A nanobody against a Bacteroidota carrier domain

The binder covers a patch of short helices and loops on a carrier domain-containing protein from a Bacteroidota bacterium, where aromatic and aliphatic side chains lie beside acidic ones. Every structure here is computed, and each change in binding is a model's prediction rather than a measurement.

Target sequence: MSDKLKIEEALFAYVKENTYKETDSLTADTMLFVEGIFDSMGFALLLDHLEEAFGVSPDDDDLVEENFESINAIVAFIEKKRLSDS

Starting nanobody: QVQLVESGGGLVQAGGSLKVSCAASGRTINFYNAAWFRQAPGKEREFVSGILFDGLKFYADSVKGRFTISRDNTKNTVSLQMDSLKPEDTAVYYCAASENGSGSLKEEEEYDYWGQGTQVTVSS

Modelled complex:
């Protein structure tokens, strides 16, 4: 199983466990903030999770909507940060 | 309980730059999600840019790459640096803050506290 697929699976599990919203229709392209799956506290908790689970701590310049708007965006962001931090 | 006062508006030529600032009092701004909205004459108020309390930044498509939102917790301010200004950017700019929010916080109904606004006029 690729590292990308393992990261994606972990994020699906995390999102399903950390929202009050229904997740039966959740996909890797679901717009997490636009659809209300995460709110501002949800983002704060996501940042903690990224550090704890993946060893990734975004810089201030990384904190833009495009990096966190969907599971696919977050996977791509994690991969990008791991390459630059390794 | 937070009070918001905008400043820094004015008249600027197209292609120019301007920075508007929002001073918070009563509470520190970093406990809030903050945003800039704008309203041109005869139009609905529209989202420009926002910053969540944990730093995630949002921009309307029409301003991406030209505007930069920032927060200075020492000065208790949220600012919007506006570069490459166009006549279409002419509006009253409002600062807003929210303790809670759902979605991307791009809807004005997500914000509980509002400033009085500052006029930005971009001449051609």
């Amino acid at each position: 199983m690729s590292d990308k697929l393992k990261i994606e699976e972990a994020l699906f599990a995390y999102v399903k466990e950390n929202t009050y919203k229904e997740t039966d229709s959740l996909t890797a392209d679901t717009m997490l903030f636009v659809e209300g799956i995460f709110d501002s506290m949800g983002f704060a908790l996501l940042l903690d999770h990224l550090e704890e689970a993946f060893g990734v701590s975004p810089d201030d310049d990384d904190l833009v909507e495009e990096n966190f708007e969907s599971i696919n965006a977050i996977v791509a962001f994690i991969e990008k940060k791991r390459l630059s931090d390794s | 309980q937070v009070q918001l006062v905008e400043s820094g508006g004015g008249l600027v030529q197209a292609g120019g730059s301007l920075k508007v600032s929002c001073a918070a009092s009563g509470r520190t701004i970093n406990f809030y999600n903050a945003a800039w909205f704008r309203q041109a004459p005869g139009k609905e108020r529209e989202f420009v840019s926002g910053i969540l309390f944990d730093g995630l930044k949002f921009y309307a498509d029409s301003v991406k790459g030209r505007f930069t939102i920032s927060r200075d917790n020492t000065k208790n301010t949220v600012s919007l640096q506006m570069d490459s200004l166009k006549p279409e950017d002419t509006a009253v700019y409002y600062c807003a803050a929210s303790e809670n929010g759902s979605g991307s916080l791009k809807e004005e109904e997500e914000y509980d506290y509002w400033g009085q606004g500052t006029q930005v006029t971009v001449s051609s």

Numbering is sequential along each chain, not by an antibody scheme. The target's hydrophobic residues at the site include F33, F43, A44, L47, L63, V64 and F68, with S40 and the acidic D39, D60 and E65 alongside. The nanobody touches this surface mainly through residues 52 to 58 of CDR2. Its N33 in CDR1 hydrogen-bonds to target S40, while its framework K64 and CDR3 K106 form salt bridges with target E66 and E65, respectively. All swaps are in the nanobody, and each mutant is built on and compared with the incumbent, the best design so far.

1. With F53->T and L56->V in CDR2 and K106->H in CDR3, predicted binding is greatly reduced. In the incumbent, F53 rests on target S40, M41 and A44, L56 nestles among target F33, F43, L63, V64 and F68, and K106 pairs with target E65. The mutant has no reliable modelled position. Shrinking two hydrophobic side chains and removing most of a positive charge could all contribute.

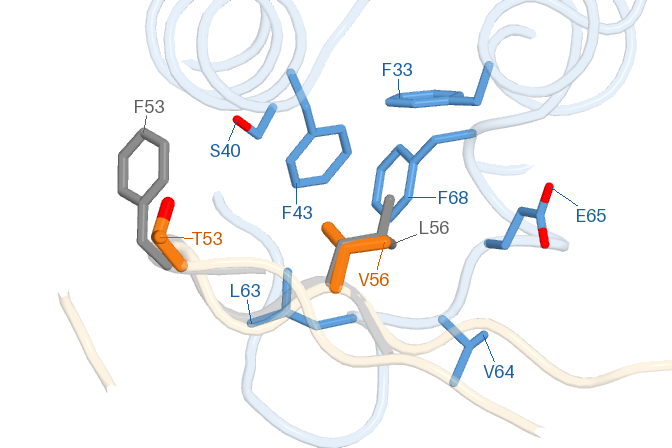
L56->V and F53->T near target F33, S40, F43 and F68, with old side chains gray, new ones orange and target residues blue. Here and below, any dashes link polar atoms that lie close in one sampled model; the discussion ignores those that don't recur across predictions.

2. Pairing K57->F in CDR2 with G103->F in CDR3 sharply reduces predicted binding. K57 forms a salt bridge with target D60 and hydrogen-bonds to the backbone of target D60 and L63, neither of which a phenylalanine side chain can do. G103 only grazes target F33 and V34, and a ring may not fit there. The model cannot place this mutant with confidence.

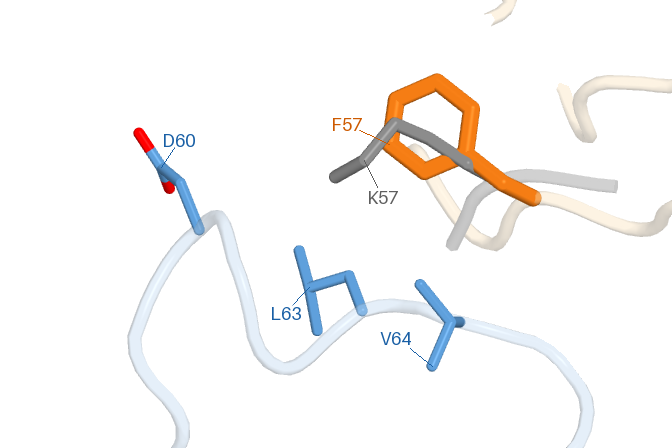
K57->F beside target D60, L63 and V64.

3. Predicted binding is much reduced by L56->G and K57->R in CDR2 with G101->E in CDR3. Glycine removes the leucine's hydrophobic packing, and arginine reshapes the charged group facing target D60. Glutamate puts a negative charge where G101 brushes target S40 and the acidic D39. No trustworthy complex emerges to distinguish these effects.

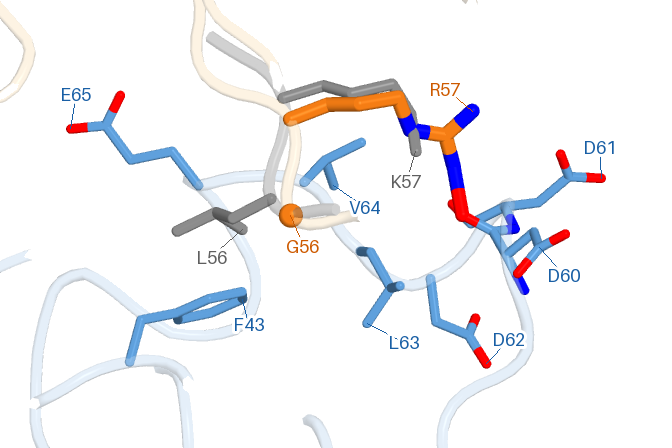
K57->R and L56->G with target F43, D60, L63 and V64.

4. D54->H and G55->P in CDR2, together with K106->G, leave predicted binding greatly reduced. D54 lies against target F43, A44 and L47, and G55 lightly touches target L63. Proline may distort the CDR2 turn, while glycine at 106 cannot pair with target E65. The mutant's placement is too uncertain to test either idea.

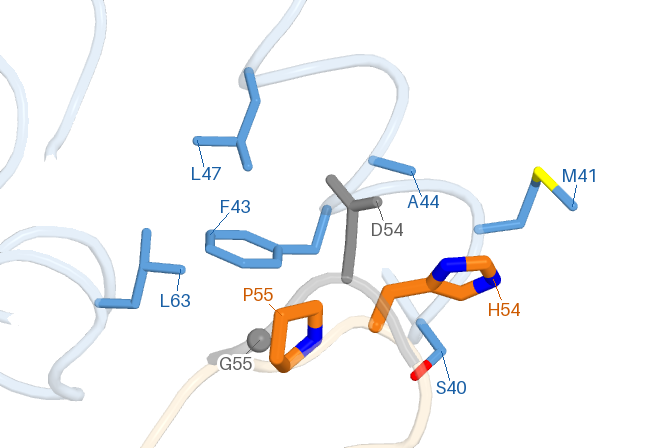
D54->H and G55->P near target F43, A44, L47 and L63.

5. This mutant carries N33->D, K57->L and G103->R, and its predicted binding is reduced. Nanobody D33 keeps the hydrogen bond to target S40, and R103 reaches the backbone of target G36. L57 retains the main-chain bonds to target L63 and E65 but loses the lysine's salt bridge and side-chain hydrogen bonds. That loss is a plausible cause, though not an isolated one.

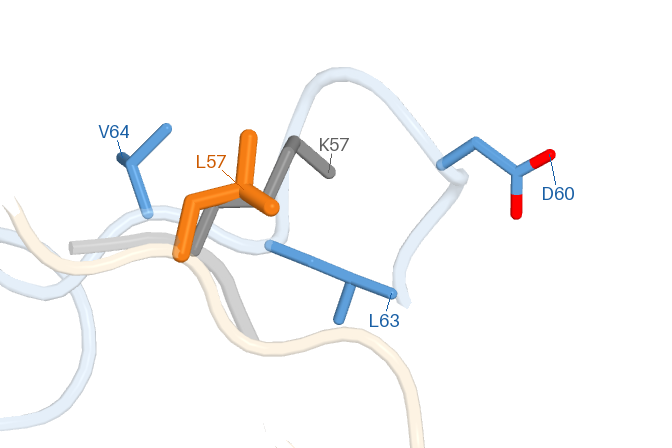
K57->L beside target D60, L63 and V64.

6. K57->R alone reduces predicted binding. Arginine preserves the hydrogen bonds to the target backbone, but the salt bridge with target D60 disappears. Nanobody F53 also leaves target M41, and nanobody K64 parts from target E66. The charge is the same, so the larger group probably sits differently in this setting.

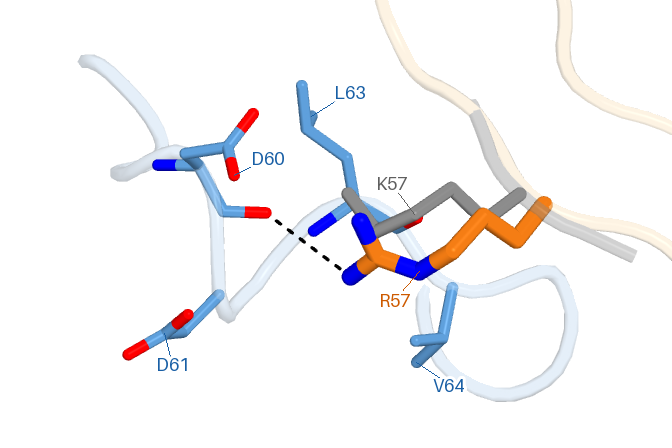
K57->R with target D60, D61, L63 and V64.

7. With F53->M and D54->W, predicted binding is reduced. Where the phenylalanine covers target S40, M41 and A44, methionine just skims S40. Tryptophan meets target F43 and A44 but, despite its size, not L47, and nanobody N33 loses its bond to target S40. The pair seems to fit this helix less closely.

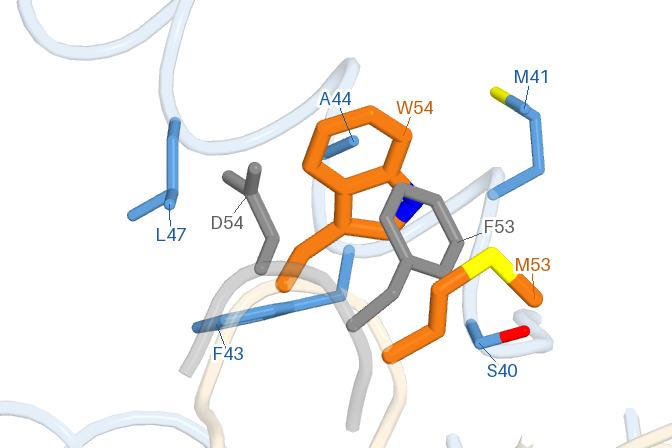
D54->W and F53->M against target S40, M41, F43, A44 and L47.

8. Predicted binding is reduced when G55->R accompanies K57->P. R55 takes over the salt bridge with target D60, but proline, which has no backbone NH, loses the main-chain pairing with target L63 and E65. Nanobody L52 and F53 shift their contacts, and nanobody S104 gains a hydrogen bond to the backbone of target V34. These gains apparently fail to replace what the lysine provides.

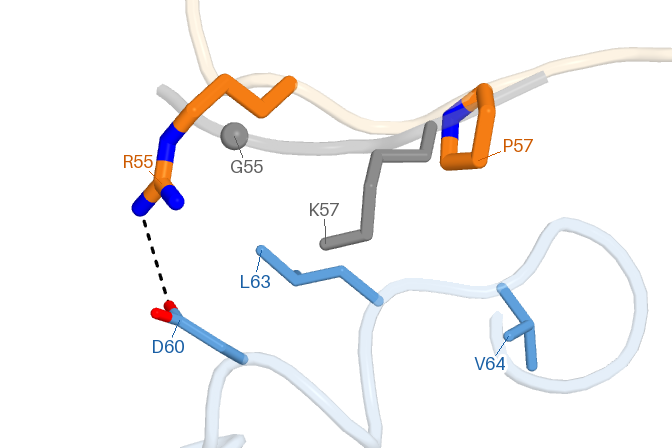
K57->P and G55->R near target D60, L63 and V64.

9. F58->M in CDR2 leaves predicted binding essentially unchanged. Methionine lies against target E65 just as phenylalanine does, which suggests that this contact does not need a ring. The incumbent keeps F58.

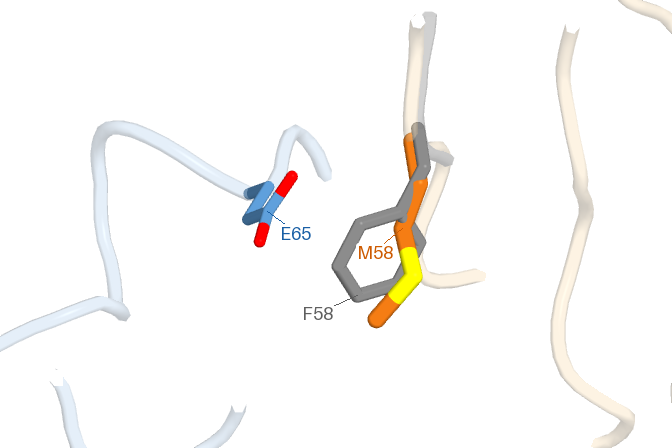
F58->M next to target E65.

10. Combining D54->W with G103->I greatly reduces predicted binding. Both add bulk, one against target F43, A44 and L47 and the other beside target F33 and V34. Crowding is a reasonable guess, but the model finds no convincing arrangement in which to check it.

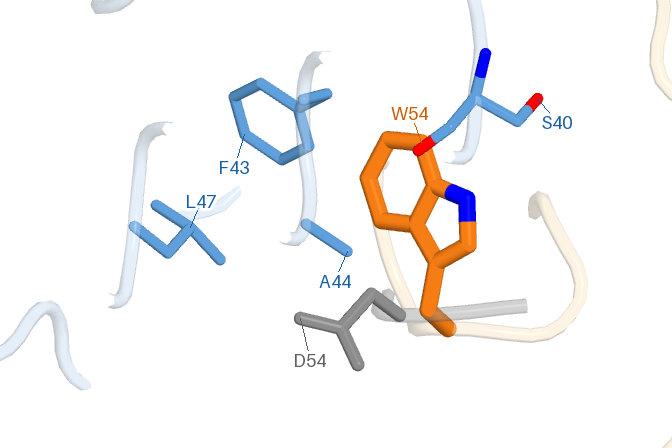
D54->W near target S40, F43, A44 and L47.

11. For L56->F with the CDR3 swap L105->M, predicted binding is severely reduced, and no dependable complex is modelled. L105 makes only glancing contact with target S40, whereas L56 is surrounded by hydrophobic target residues. A ring too large for that pocket is the likelier explanation, although methionine may contribute.

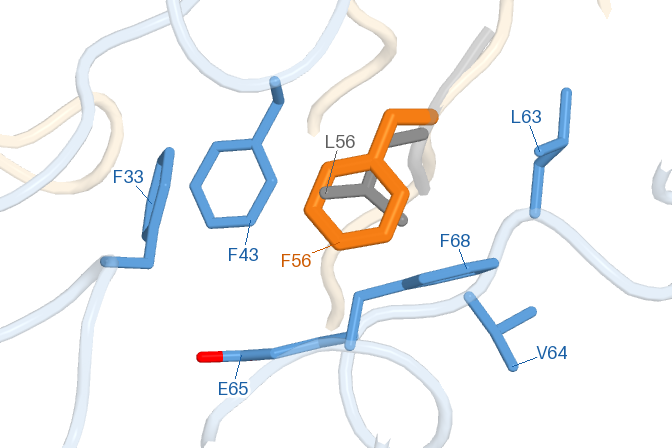
L56->F among target F33, F43, L63, V64 and F68.

12. On its own, G103->R gives reduced predicted binding. Arginine leans on target G36, replacing the glycine's faint contact with target F33 and V34. The contacts do not explain the loss; CDR3 may need glycine's small size or flexibility here. This swap could also account for some of mutant 5's decline.

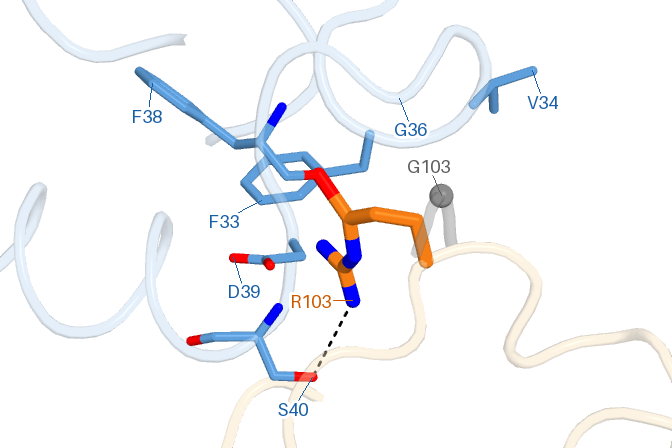
G103->R near target F33, V34 and G36.

13. Predicted binding is about unchanged with L56->I and K106->R. Isoleucine keeps target F33, F43, V64 and F68 and trades L63 for L47, while arginine maintains the salt bridge with target E65. Nanobody D54 exchanges its contact with target F43 for a hydrogen bond to the backbone of target A44. Both swaps preserve their chemistry, and neither is carried forward.

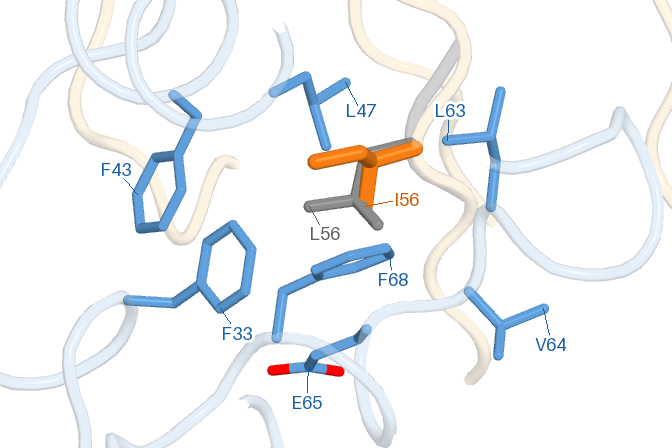
L56->I among target F33, F43, L47, V64 and F68.

14. L52->F in CDR2 improves predicted binding. The ring keeps the leucine's contacts with target S40 and F43 and extends to target F33 and D39. Covering more surface, including another aromatic residue, probably outweighs nanobody D54 losing touch with target L47. This mutant becomes the incumbent.

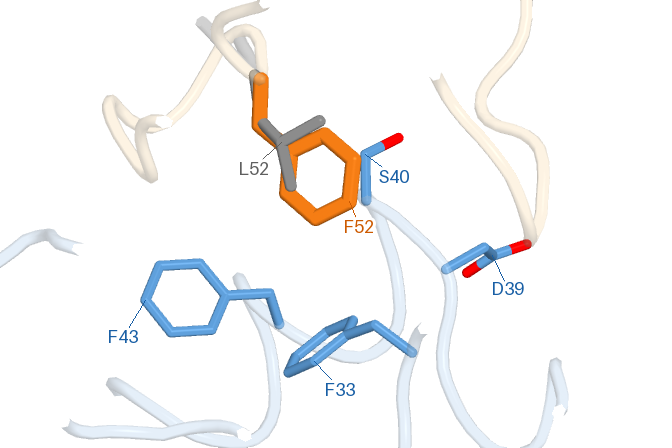
L52->F against target F33, D39, S40 and F43.

15. With F52->E and D54->E, predicted binding is greatly reduced. E52 gives up the ring's packing and only brushes target S40 and F43. E54 stays on target F43 and A44 but loses the incumbent's hydrogen bond to the A44 backbone, while nanobody L56 picks up target E65. An extra carboxylate near aromatic residues and target D39 is probably a poor match.

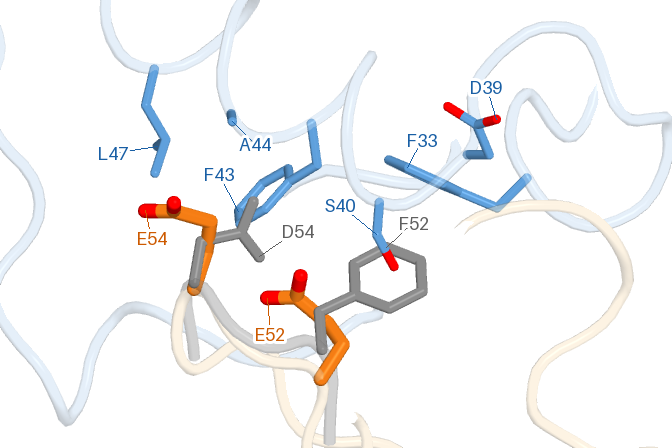
D54->E and F52->E near target F33, D39, F43 and A44.

16. Predicted binding is improved by D54->A with S104->N in CDR3. Alanine still sits on target F43 and A44, though without the hydrogen bond to the A44 backbone. N104 grazes target F33, where serine has no lasting contact. Taking a charge off a hydrophobic surface may be the benefit, but the swaps are not tested separately. Both pass into the new incumbent.

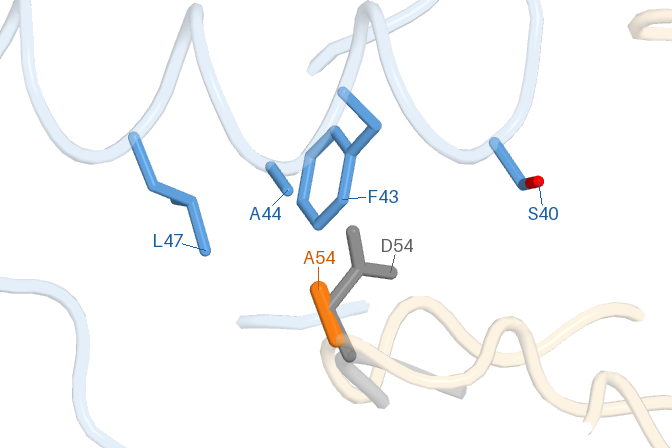
D54->A against target S40, F43, A44 and L47.

17. N33->D, with S102->V and L105->I in CDR3, gives improved predicted binding. Nanobody D33 keeps the hydrogen bond to target S40. Where S102 only skims target D39, V102 hydrogen-bonds to target S40 through its main chain, perhaps because valine favors a suitable loop shape. Position 105 has no persistent contact before or after. Nanobody F52 loses target D39, and nanobody K106 loses its salt bridge with target E65. The new bonds may compensate, though no single swap can be credited, and the incumbent takes all three.

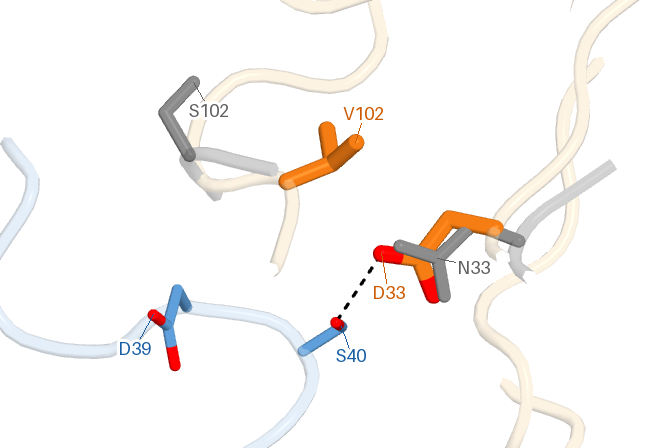
S102->V and N33->D beside target D39 and S40.

18. K57->R on this incumbent leaves predicted binding practically unchanged. Arginine loses the side-chain hydrogen bond to the backbone of target L63, but keeps the main-chain pairing and, unlike in mutant 6, the salt bridge with target D60. That retained bridge may explain why the same swap is tolerated here. The incumbent keeps K57.

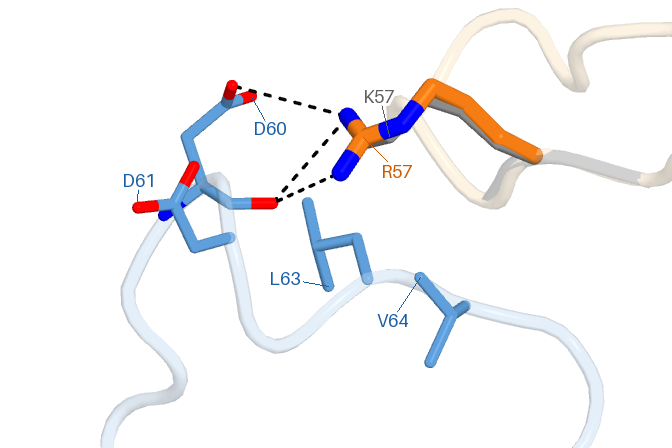
K57->R with target D60, D61, L63 and V64.

The best design overall is mutant 17, carrying N33->D, L52->F, D54->A, S102->V, S104->N and L105->I. Its interface is modelled with confidence, and its predicted binding is greatly improved over the start.

Final nanobody: QVQLVESGGGLVQAGGSLKVSCAASGRTINFYDAAWFRQAPGKEREFVSGIFFAGLKFYADSVKGRFTISRDNTKNTVSLQMDSLKPEDTAVYYCAASENGVGNIKEEEEYDYWGQGTQVTVSS

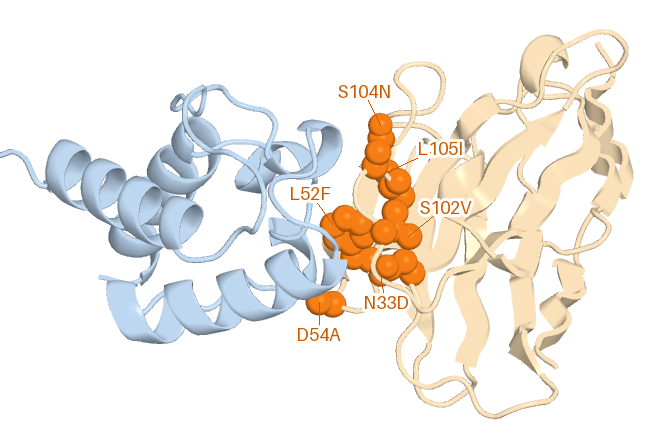
The whole final complex, with the target pale blue, the nanobody pale orange and side chains that differ from the start as orange spheres.

The predictions favor a CDR2 that fits the target's hydrophobic patch closely. Nanobody position 52 does best with an aromatic ring against target F33 and F43, and the best design keeps F53 over target S40, M41 and A44. Small, neutral alanine suits 54, while 56 takes leucine or isoleucine among target F33, F43, V64 and F68. Position 58 accepts phenylalanine or methionine.

At the polar edges, the predictions favor lysine at nanobody 57, reaching target D60 while its main chain pairs with target L63 and E65. They also favor hydrogen bonds to target S40 from nanobody residue 33 and the backbone of 102. The salt bridge from nanobody K106 appears dispensable.

Within the nanobody, the predictions argue against replacing G103 with a large side chain. More tentatively, since these swaps come in combinations, they disfavor an acid at 52, bulk at 54, a much smaller or aromatic residue at 56, and an uncharged residue at 57.